Scientist: The target is 7-cyano-7-deazaguanine synthase from Actinomycetota, and the binder is a nanobody, numbered sequentially along its chain.

Target: MTGWVAGTAPNPDLRSSTGGAHCLLLSGGLDSATLAAWIMTHHPEEPVRAYTFLYGQKHAVELEAAQAVAGAYHMDHHVVELTPICGSALTDDRRPLPEGRDLASVSGVAPSYVPARNLLFLAQMASIQDALGPAVLWLGVHHDDHTGYPDCRPEFVEAADQAVRLGTQYGLRVAAPFVHWSKADIVRWGREHGVPYDLTHSCYQGRRPACGVCDTCQARLQAFAAAGAVDPIPYEDGSAEQTPVRSTLGGTRT

Starting nanobody: DVQLVESGGGLVNPGGSLRLSCAASGRTLIGYLTGWFRQAPGKEREFVVAIFSLGSTLDAVSLEGRFTISRDNAKNTVYLQINSLRPEDTAVYYCASQGVRTEIIGIFSLESKYWGQGTLVTVSS

Here is the predicted structure of the unmutated complex.
Amino acid sequence: MTGWVAGTAPNPDLRSSTGGAHCLLLSGGLDSATLAAWIMTHHPEEPVRAYTFLYGQKHAVELEAAQAVAGAYHMDHHVVELTPICGSALTDDRRPLPEGRDLASVSGVAPSYVPARNLLFLAQMASIQDALGPAVLWLGVHHDDHTGYPDCRPEFVEAADQAVRLGTQYGLRVAAPFVHWSKADIVRWGREHGVPYDLTHSCYQGRRPACGVCDTCQARLQAFAAAGAVDPIPYEDGSAEQTPVRSTLGGTRT
Amino acid sequence: DVQLVESGGGLVNPGGSLRLSCAASGRTLIGYLTGWFRQAPGKEREFVVAIFSLGSTLDAVSLEGRFTISRDNAKNTVYLQINSLRPEDTAVYYCASQGVRTEIIGIFSLESKYWGQGTLVTVSS
Repeated sequence: MTGWVAGTAPNPDLRSSTGGAHCLLLSGGLDSATLAAWIMTHHPEEPVRAYTFLYGQKHAVELEAAQAVAGAYHMDHHVVELTPICGSALTDDRRPLPEGRDLASVSGVAPSYVPARNLLFLAQMASIQDALGPAVLWLGVHHDDHTGYPDCRPEFVEAADQAVRLGTQYGLRVAAPFVHWSKADIVRWGREHGVPYDLTHSCYQGRRPACGVCDTCQARLQAFAAAGAVDPIPYEDGSAEQTPVRSTLGGTRT
Repeated sequence: DVQLVESGGGLVNPGGSLRLSCAASGRTLIGYLTGWFRQAPGKEREFVVAIFSLGSTLDAVSLEGRFTISRDNAKNTVYLQINSLRPEDTAVYYCASQGVRTEIIGIFSLESKYWGQGTLVTVSS
């Protein structure tokens, strides 16, 4: 297996029959909302359970977005409380949230990386689901996160799939259909399939309007631009990256 | 037969603080999602802040961190600390607790919860 179930796309033959489930790791962001649509498109008659984990995040806005996406797809939505994870700018008040291009300049691991987060989430989903029956555990990890996030890499997904399969009585599986996709590829596919991106949230600062300056806001804006689309969520005014000031400065004065 | 009784509301000057209490009887709050909602005149009831079984807390980001929830398990009571009060914080504040132990049924939904009677907070202008 090249690191996920059925290569880059779910294989229908790996689908659980009667009694199987699809378990979606749903954060309310762009990637997980697109994954929800992916599962519904490829497995329209099979039950889906959406999981959101509380691991130390600060604001309810992510959970609100996750619930809105789950509602849009009529998924049962499960919120699971974990012991808070330390050592991340997302969970530790002593660490500044990354802004601009801080992620690109940091060696190896991003400041927003939450230690072993996807590993912990998969283990928790596997434990819950192995009491219920066969299931596929779905991750929305993608290529753009491989450098800064060890738990988003294809080799991690492959190893996690092996561990989950061998360590569960029902032989549960892990799938990550976007693992080799760029975020722009995700946006293109999602727009073609009607994903309600206006319900989603990506801002690490938890702002509505989104701050527009943190790493995930920038990655999201760049992905929509590369996909030839406008991001339907609102962003804070006054960002120098978004205003006519740039064109006015370059065109009008000289 | 869960009963939730809010107290601590009143008239406060802008910039002031209040601490609201929600005393529960008929069931322990331990193991259940409990939170605060508010309803301003002419508006829908909205989520403010919640505390989960293990003590994780989530707030509405629009409130800018001015609202803090805490729980005293020995007193079976949940508190809401409101700081830097503004006239737009004028509302009836409600305590709510999930009717079941599952954390899955709509944390922000008005359904499937036990509700208190509410306590009025008025911020003068």

Where is the site?

Colleague: It spans the target's loop around His59, the helix from Ala60 to Gln67, and strands carrying Leu54 and His77 through Leu82. All structures and outcomes here are computed rather than measured, with each replacement's effect inferred from a model's assessment of the interface.

Scientist: Each design builds on the best so far, the parent sequence. What does Leu58→Asn in the binder's CDR2 do?

Colleague: It ranks far worse. The leucine rests against the target's Leu54, Gln57, His59, Ala60 and Leu63, whereas with asparagine the model cannot place the binder reliably. A polar amide probably suits this partly greasy patch poorly.

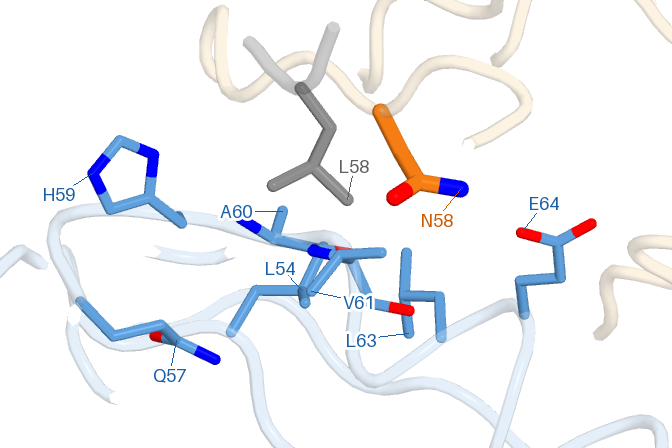
Leu58→Asn near target Leu54, His59, Ala60 and Leu63, with the old side chain gray, the new one orange and target residues blue. In every panel, a dashed line is a polar contact in that particular model; the text follows the consensus of the predictions, so the two can differ.

Scientist: And Leu58→Met?

Colleague: The binder is less likely to bind, by the model, and its position is again uncertain. Methionine is hydrophobic but longer and unbranched, so the patch seems to care about shape too.

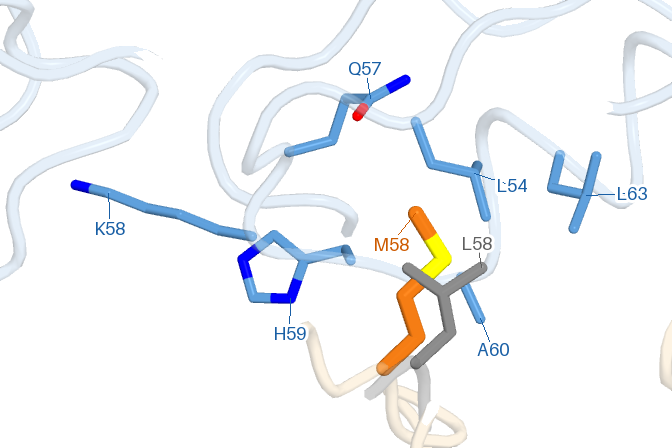
Leu58→Met near target Leu54, His59, Ala60 and Leu63.

Scientist: What about Glu103→Ile in CDR3?

Colleague: The ranking is about the same. Glutamate has no consistent partner, and isoleucine reaches the target's Asp76, but a hydrocarbon has little to offer a carboxylate. The parent sequence stays.

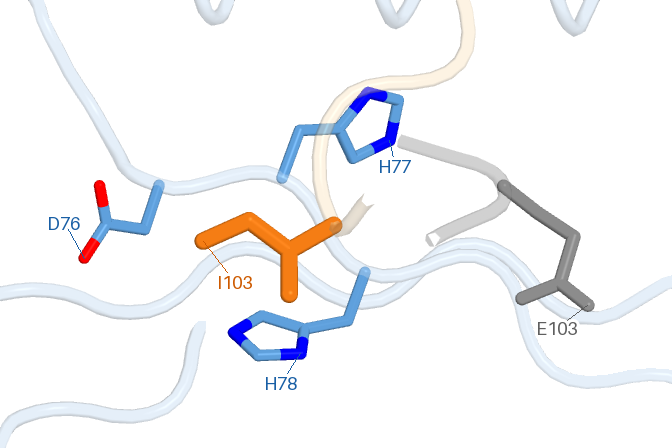
Glu103→Ile near target Asp76, His77 and His78, with the old binder laid onto the new pose.

Scientist: How does Ile104→Val/Ile105→Val fare in that loop?

Colleague: It ranks better and becomes the parent sequence. Binder residue 104 trades the target's His77 for Val79, while 105, previously without a stable contact, grazes Gln67. Smaller branched side chains may fit more easily beside the strand, though neither replacement can be credited alone.

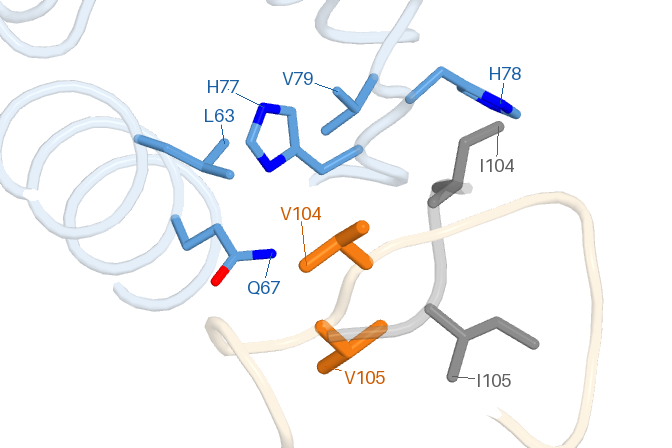
Ile104→Val/Ile105→Val near target Gln67, His77 and Val79.

Scientist: What happens with Leu54→Arg in the binder's CDR2?

Colleague: By the model, it is about as likely to bind. Arginine keeps leucine's backbone hydrogen bond and close contact with the target's Glu81, and adds a bond to that residue's backbone. The main chain may be what counts here. Leucine stays.

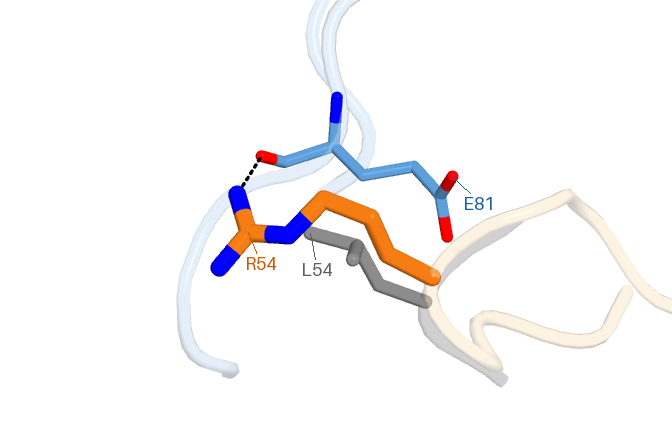
Leu54→Arg beside target Glu81.

Scientist: And Ser53→Tyr/Leu54→Asn in the same loop?

Colleague: That design ranks far worse. Both original residues hydrogen-bond to the target's Glu81 through their backbones, and the new pair yields no dependable arrangement. The ring or the amide might disturb the turn that aims those bonds.

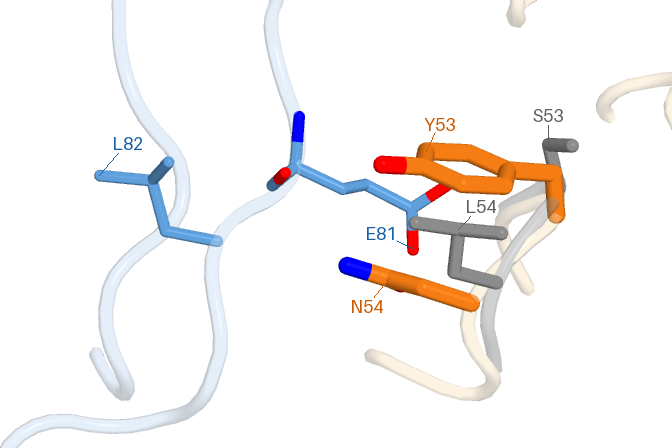
Ser53→Tyr/Leu54→Asn near target Glu81 and Leu82, with the variant laid onto the earlier design's pose.

Scientist: What comes of Leu58→Ile/Val105→Asp, one in each loop?

Colleague: The model finds it much less likely to bind, and cannot settle on a placement. In the parent sequence, Leu58 lies along the target's Gln57 to Ala60 and Leu63, while Val105 only brushes Gln67. Isoleucine's earlier branch could spoil the fit, or aspartate's charge could be unwelcome near the interface.

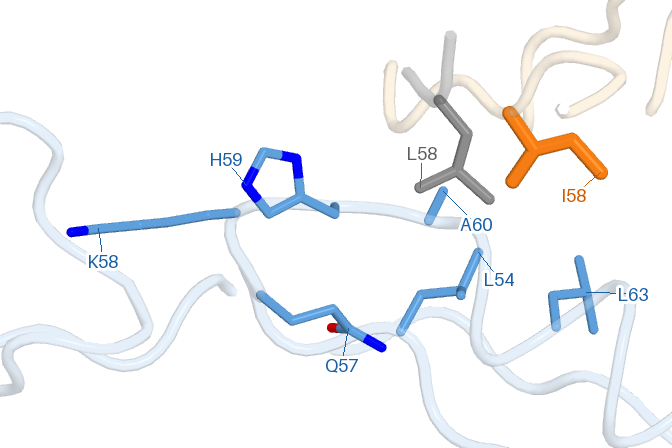
Leu58→Ile near target Gln57, His59, Ala60 and Leu63.

Scientist: How about Phe52→Tyr/Thr57→Ser in CDR2?

Colleague: It ranks far worse, with the docking left uncertain. Binder Phe52 sits against the target's Leu54, Leu63 and Glu81, while Thr57 skims Gln57 and Lys58. Burying a hydroxyl among leucines could be costly, although losing threonine's methyl may also matter.

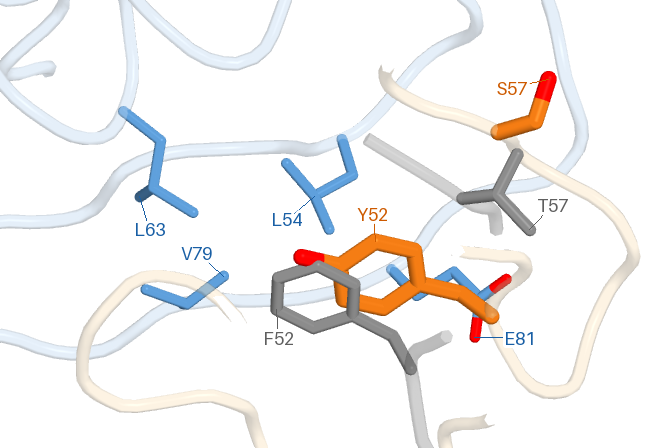
Phe52→Tyr/Thr57→Ser near target Leu54, Leu63 and Glu81.

Scientist: And the binder's Asp59→Tyr?

Colleague: This one ranks worse. Aspartate hydrogen-bonds to the target's His59 and pairs its backbone with those of Lys58 and Ala60. Tyrosine gives no trustworthy complex, perhaps because a large ring cannot stand in for a short polar group so near the target loop.

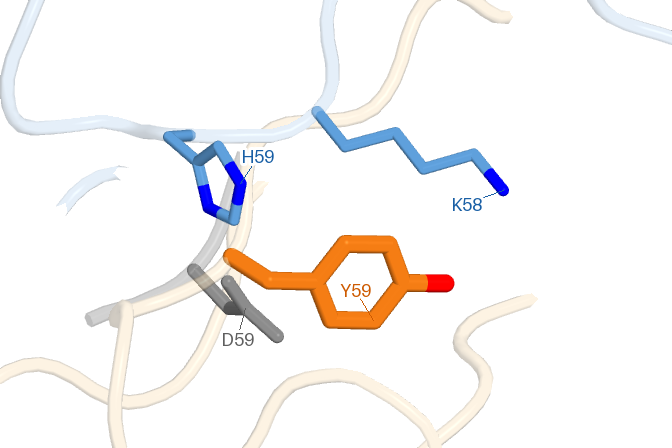
Asp59→Tyr beside target Lys58 and His59.

Scientist: What does Asp59→Arg/Val105→Thr do?

Colleague: It is far less likely to bind, by the model, and the binder has no clear position. Arginine puts a long, positive side chain where aspartate bonds to the target's His59, next to Lys58. That is a plausible cause, but threonine also adds polarity near the target's Gln67, and the two effects are not separated.

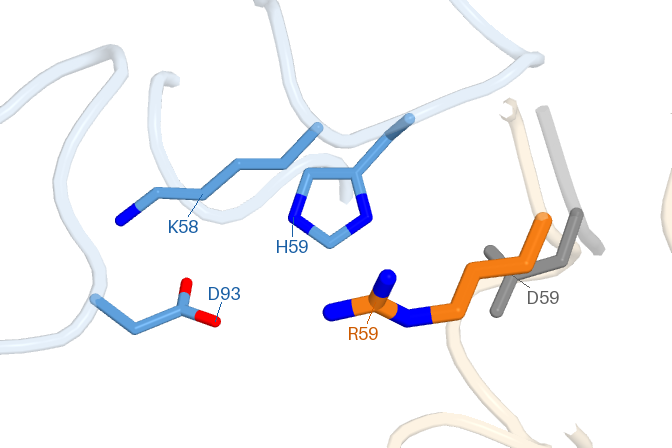
Asp59→Arg near target Lys58, His59 and Asp93.

Scientist: And Val105→His/Gly106→Tyr in CDR3?

Colleague: The ranking is much worse. Both small residues only just reach the target's Gln67, and with two rings in their place the model finds no convincing fit. Crowding or an altered loop shape could be responsible.

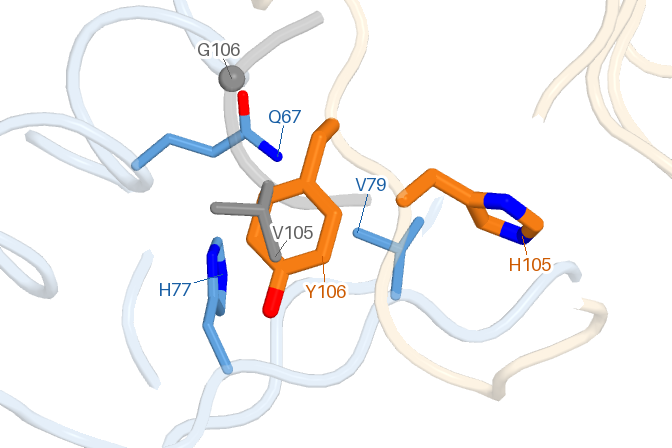
Val105→His/Gly106→Tyr near target Gln67, His77 and Val79, with the variant laid onto the earlier design's pose.

Scientist: How does Ser53→Arg/Ile107→Phe turn out?

Colleague: It is more likely to bind, by the model, and both replacements carry forward. Arginine keeps serine's backbone bond to the target's Glu81, while phenylalanine loses isoleucine's contact with Leu63 and finds no regular partner. A positive charge near Glu81 might help, but the contacts do not explain the gain.

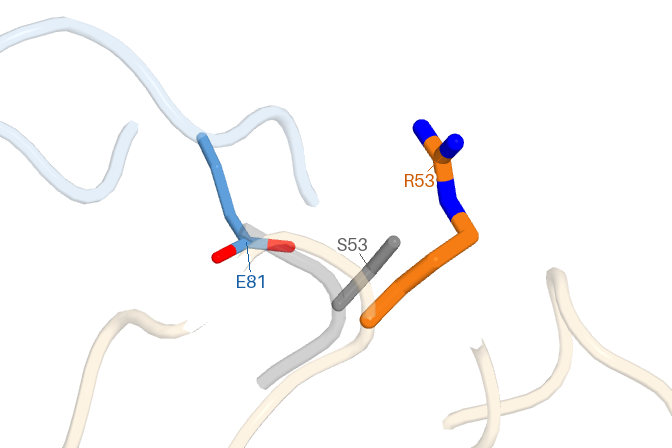
Ser53→Arg beside target Glu81.

Scientist: What about Glu103→Asn/Gly106→Pro in CDR3?

Colleague: It ranks better and is the new parent sequence. Neither old residue has a lasting contact. Now Asn103 lies against the target's Glu81, bonding to its main chain through both backbone and side chain, and Pro106 meets His78. Removing a negative charge near Glu81 and stiffening the loop could each help.

The binder also repositions. Its Val104 gains the target's His78, its Leu58 the target's Leu54, and its Val61 exchanges His59 for the target's Val61. Binder Phe52 loses target Leu63, and binder Asp59 its backbone bond to Lys58.

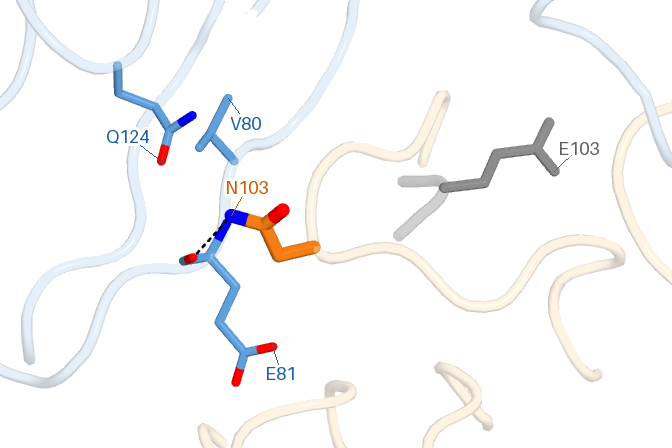
Glu103→Asn near target Val80, Glu81 and Gln124, with the old binder laid onto the new pose.

Scientist: And the neighboring Thr102→Ser?

Colleague: By the model, the binder is more likely to bind, so serine is kept. Neither residue touches the target consistently, leaving the improvement unexplained by contacts. Dropping a methyl might let CDR3 bend more comfortably.

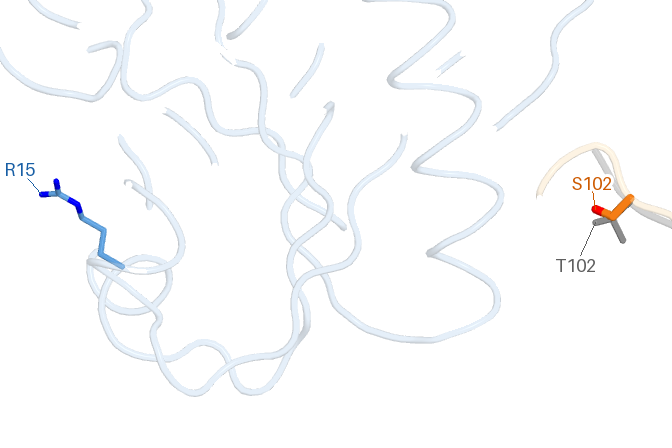
Thr102→Ser shown with target Arg15.

Scientist: What happens with Phe52→Tyr/Asn103→Lys?

Colleague: It ranks far worse, and no reliable complex emerges. Binder Phe52 now lies against the target's Leu54, Val79 and Glu81, while Asn103 bonds to Glu81's backbone. Lysine offers an opposite charge but cannot copy that short amide's geometry. Tyrosine at 52 features in two poor designs, which makes it suspect, though it never appears alone.

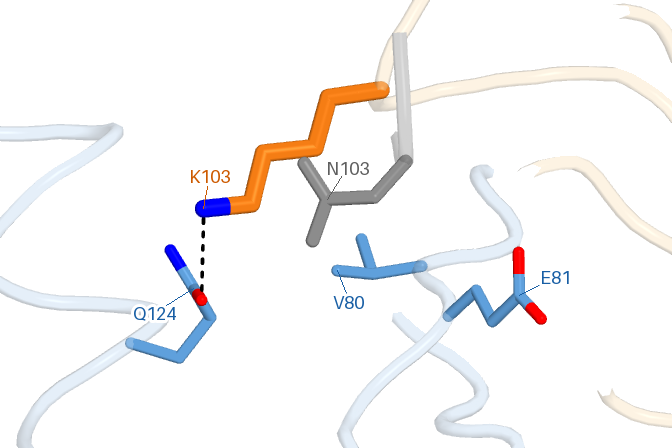
Asn103→Lys near target Val80, Glu81 and Gln124.

Scientist: And Ser56→Asn in CDR2?

Colleague: The model makes it much less likely to bind. Asparagine keeps serine's contacts with the target's Leu54 and Glu81, and adds hydrogen bonds to the backbones of Gly56 and Leu82. But the binder moves: its Phe107 gains target Glu64 and Gln67, while its Val104 loses Ile128 and its Pro106 loses His78. The larger side chain may push CDR3 out of register, at a cost the extra bonds do not repay.

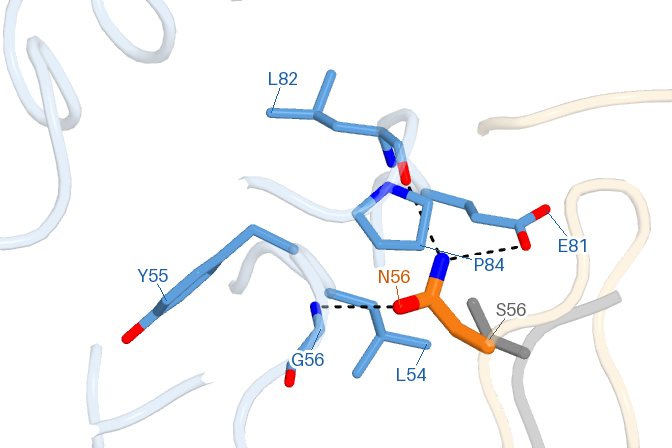
Ser56→Asn near target Leu54, Gly56, Glu81 and Leu82.

Scientist: Which design is best overall?

Colleague: The one carrying Ser53→Arg/Thr102→Ser/Glu103→Asn/Ile104→Val/Ile105→Val/Gly106→Pro/Ile107→Phe. It ranks far better than the start, and its interface is predicted with confidence.

Final nanobody: DVQLVESGGGLVNPGGSLRLSCAASGRTLIGYLTGWFRQAPGKEREFVVAIFRLGSTLDAVSLEGRFTISRDNAKNTVYLQINSLRPEDTAVYYCASQGVRSNVVPFFSLESKYWGQGTLVTVSS

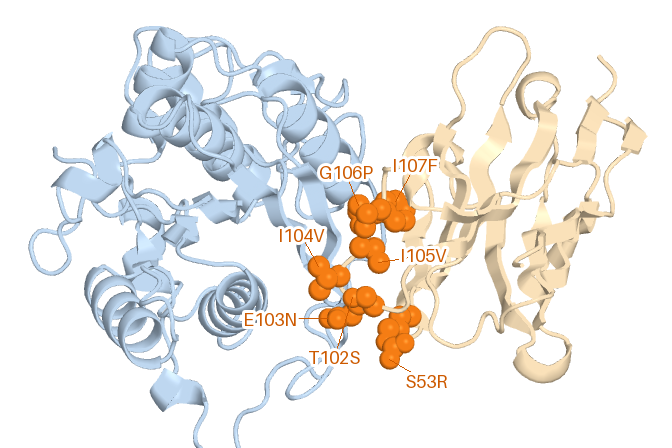
The whole final complex, with the target pale blue, the binder pale orange and side chains that differ from the start as orange spheres.

Scientist: So what does this target want from a binder?

Colleague: The predictions favor surrounding the target's Glu81 with hydrogen bonds, from the backbone of binder residues 53 to 56, a small serine at 56 and a neutral asparagine at 103. Beside these, they favor hydrophobic Phe52 and Leu58 against the target's Leu54, with binder Asp59 pairing its backbone with target Ala60 and framework Phe47 resting on that alanine.

In CDR3, they favor compact nonpolar residues along the target's strand: Val104 against His78, Val80 and Ile128, Val105 bonded backbone to backbone with Val79, and Pro106 against His78. Binder Phe107 covers target Val79, and Phe108 the helix at Leu63, Glu64 and Gln67.

The clearest things to avoid are asparagine or methionine at binder position 58, tyrosine at 59 and asparagine at 56. Tyrosine at 52 or 53, arginine at 59, lysine at 103, and polar or bulky residues at 105 and 106 also look unfavorable, though that evidence comes only from paired replacements.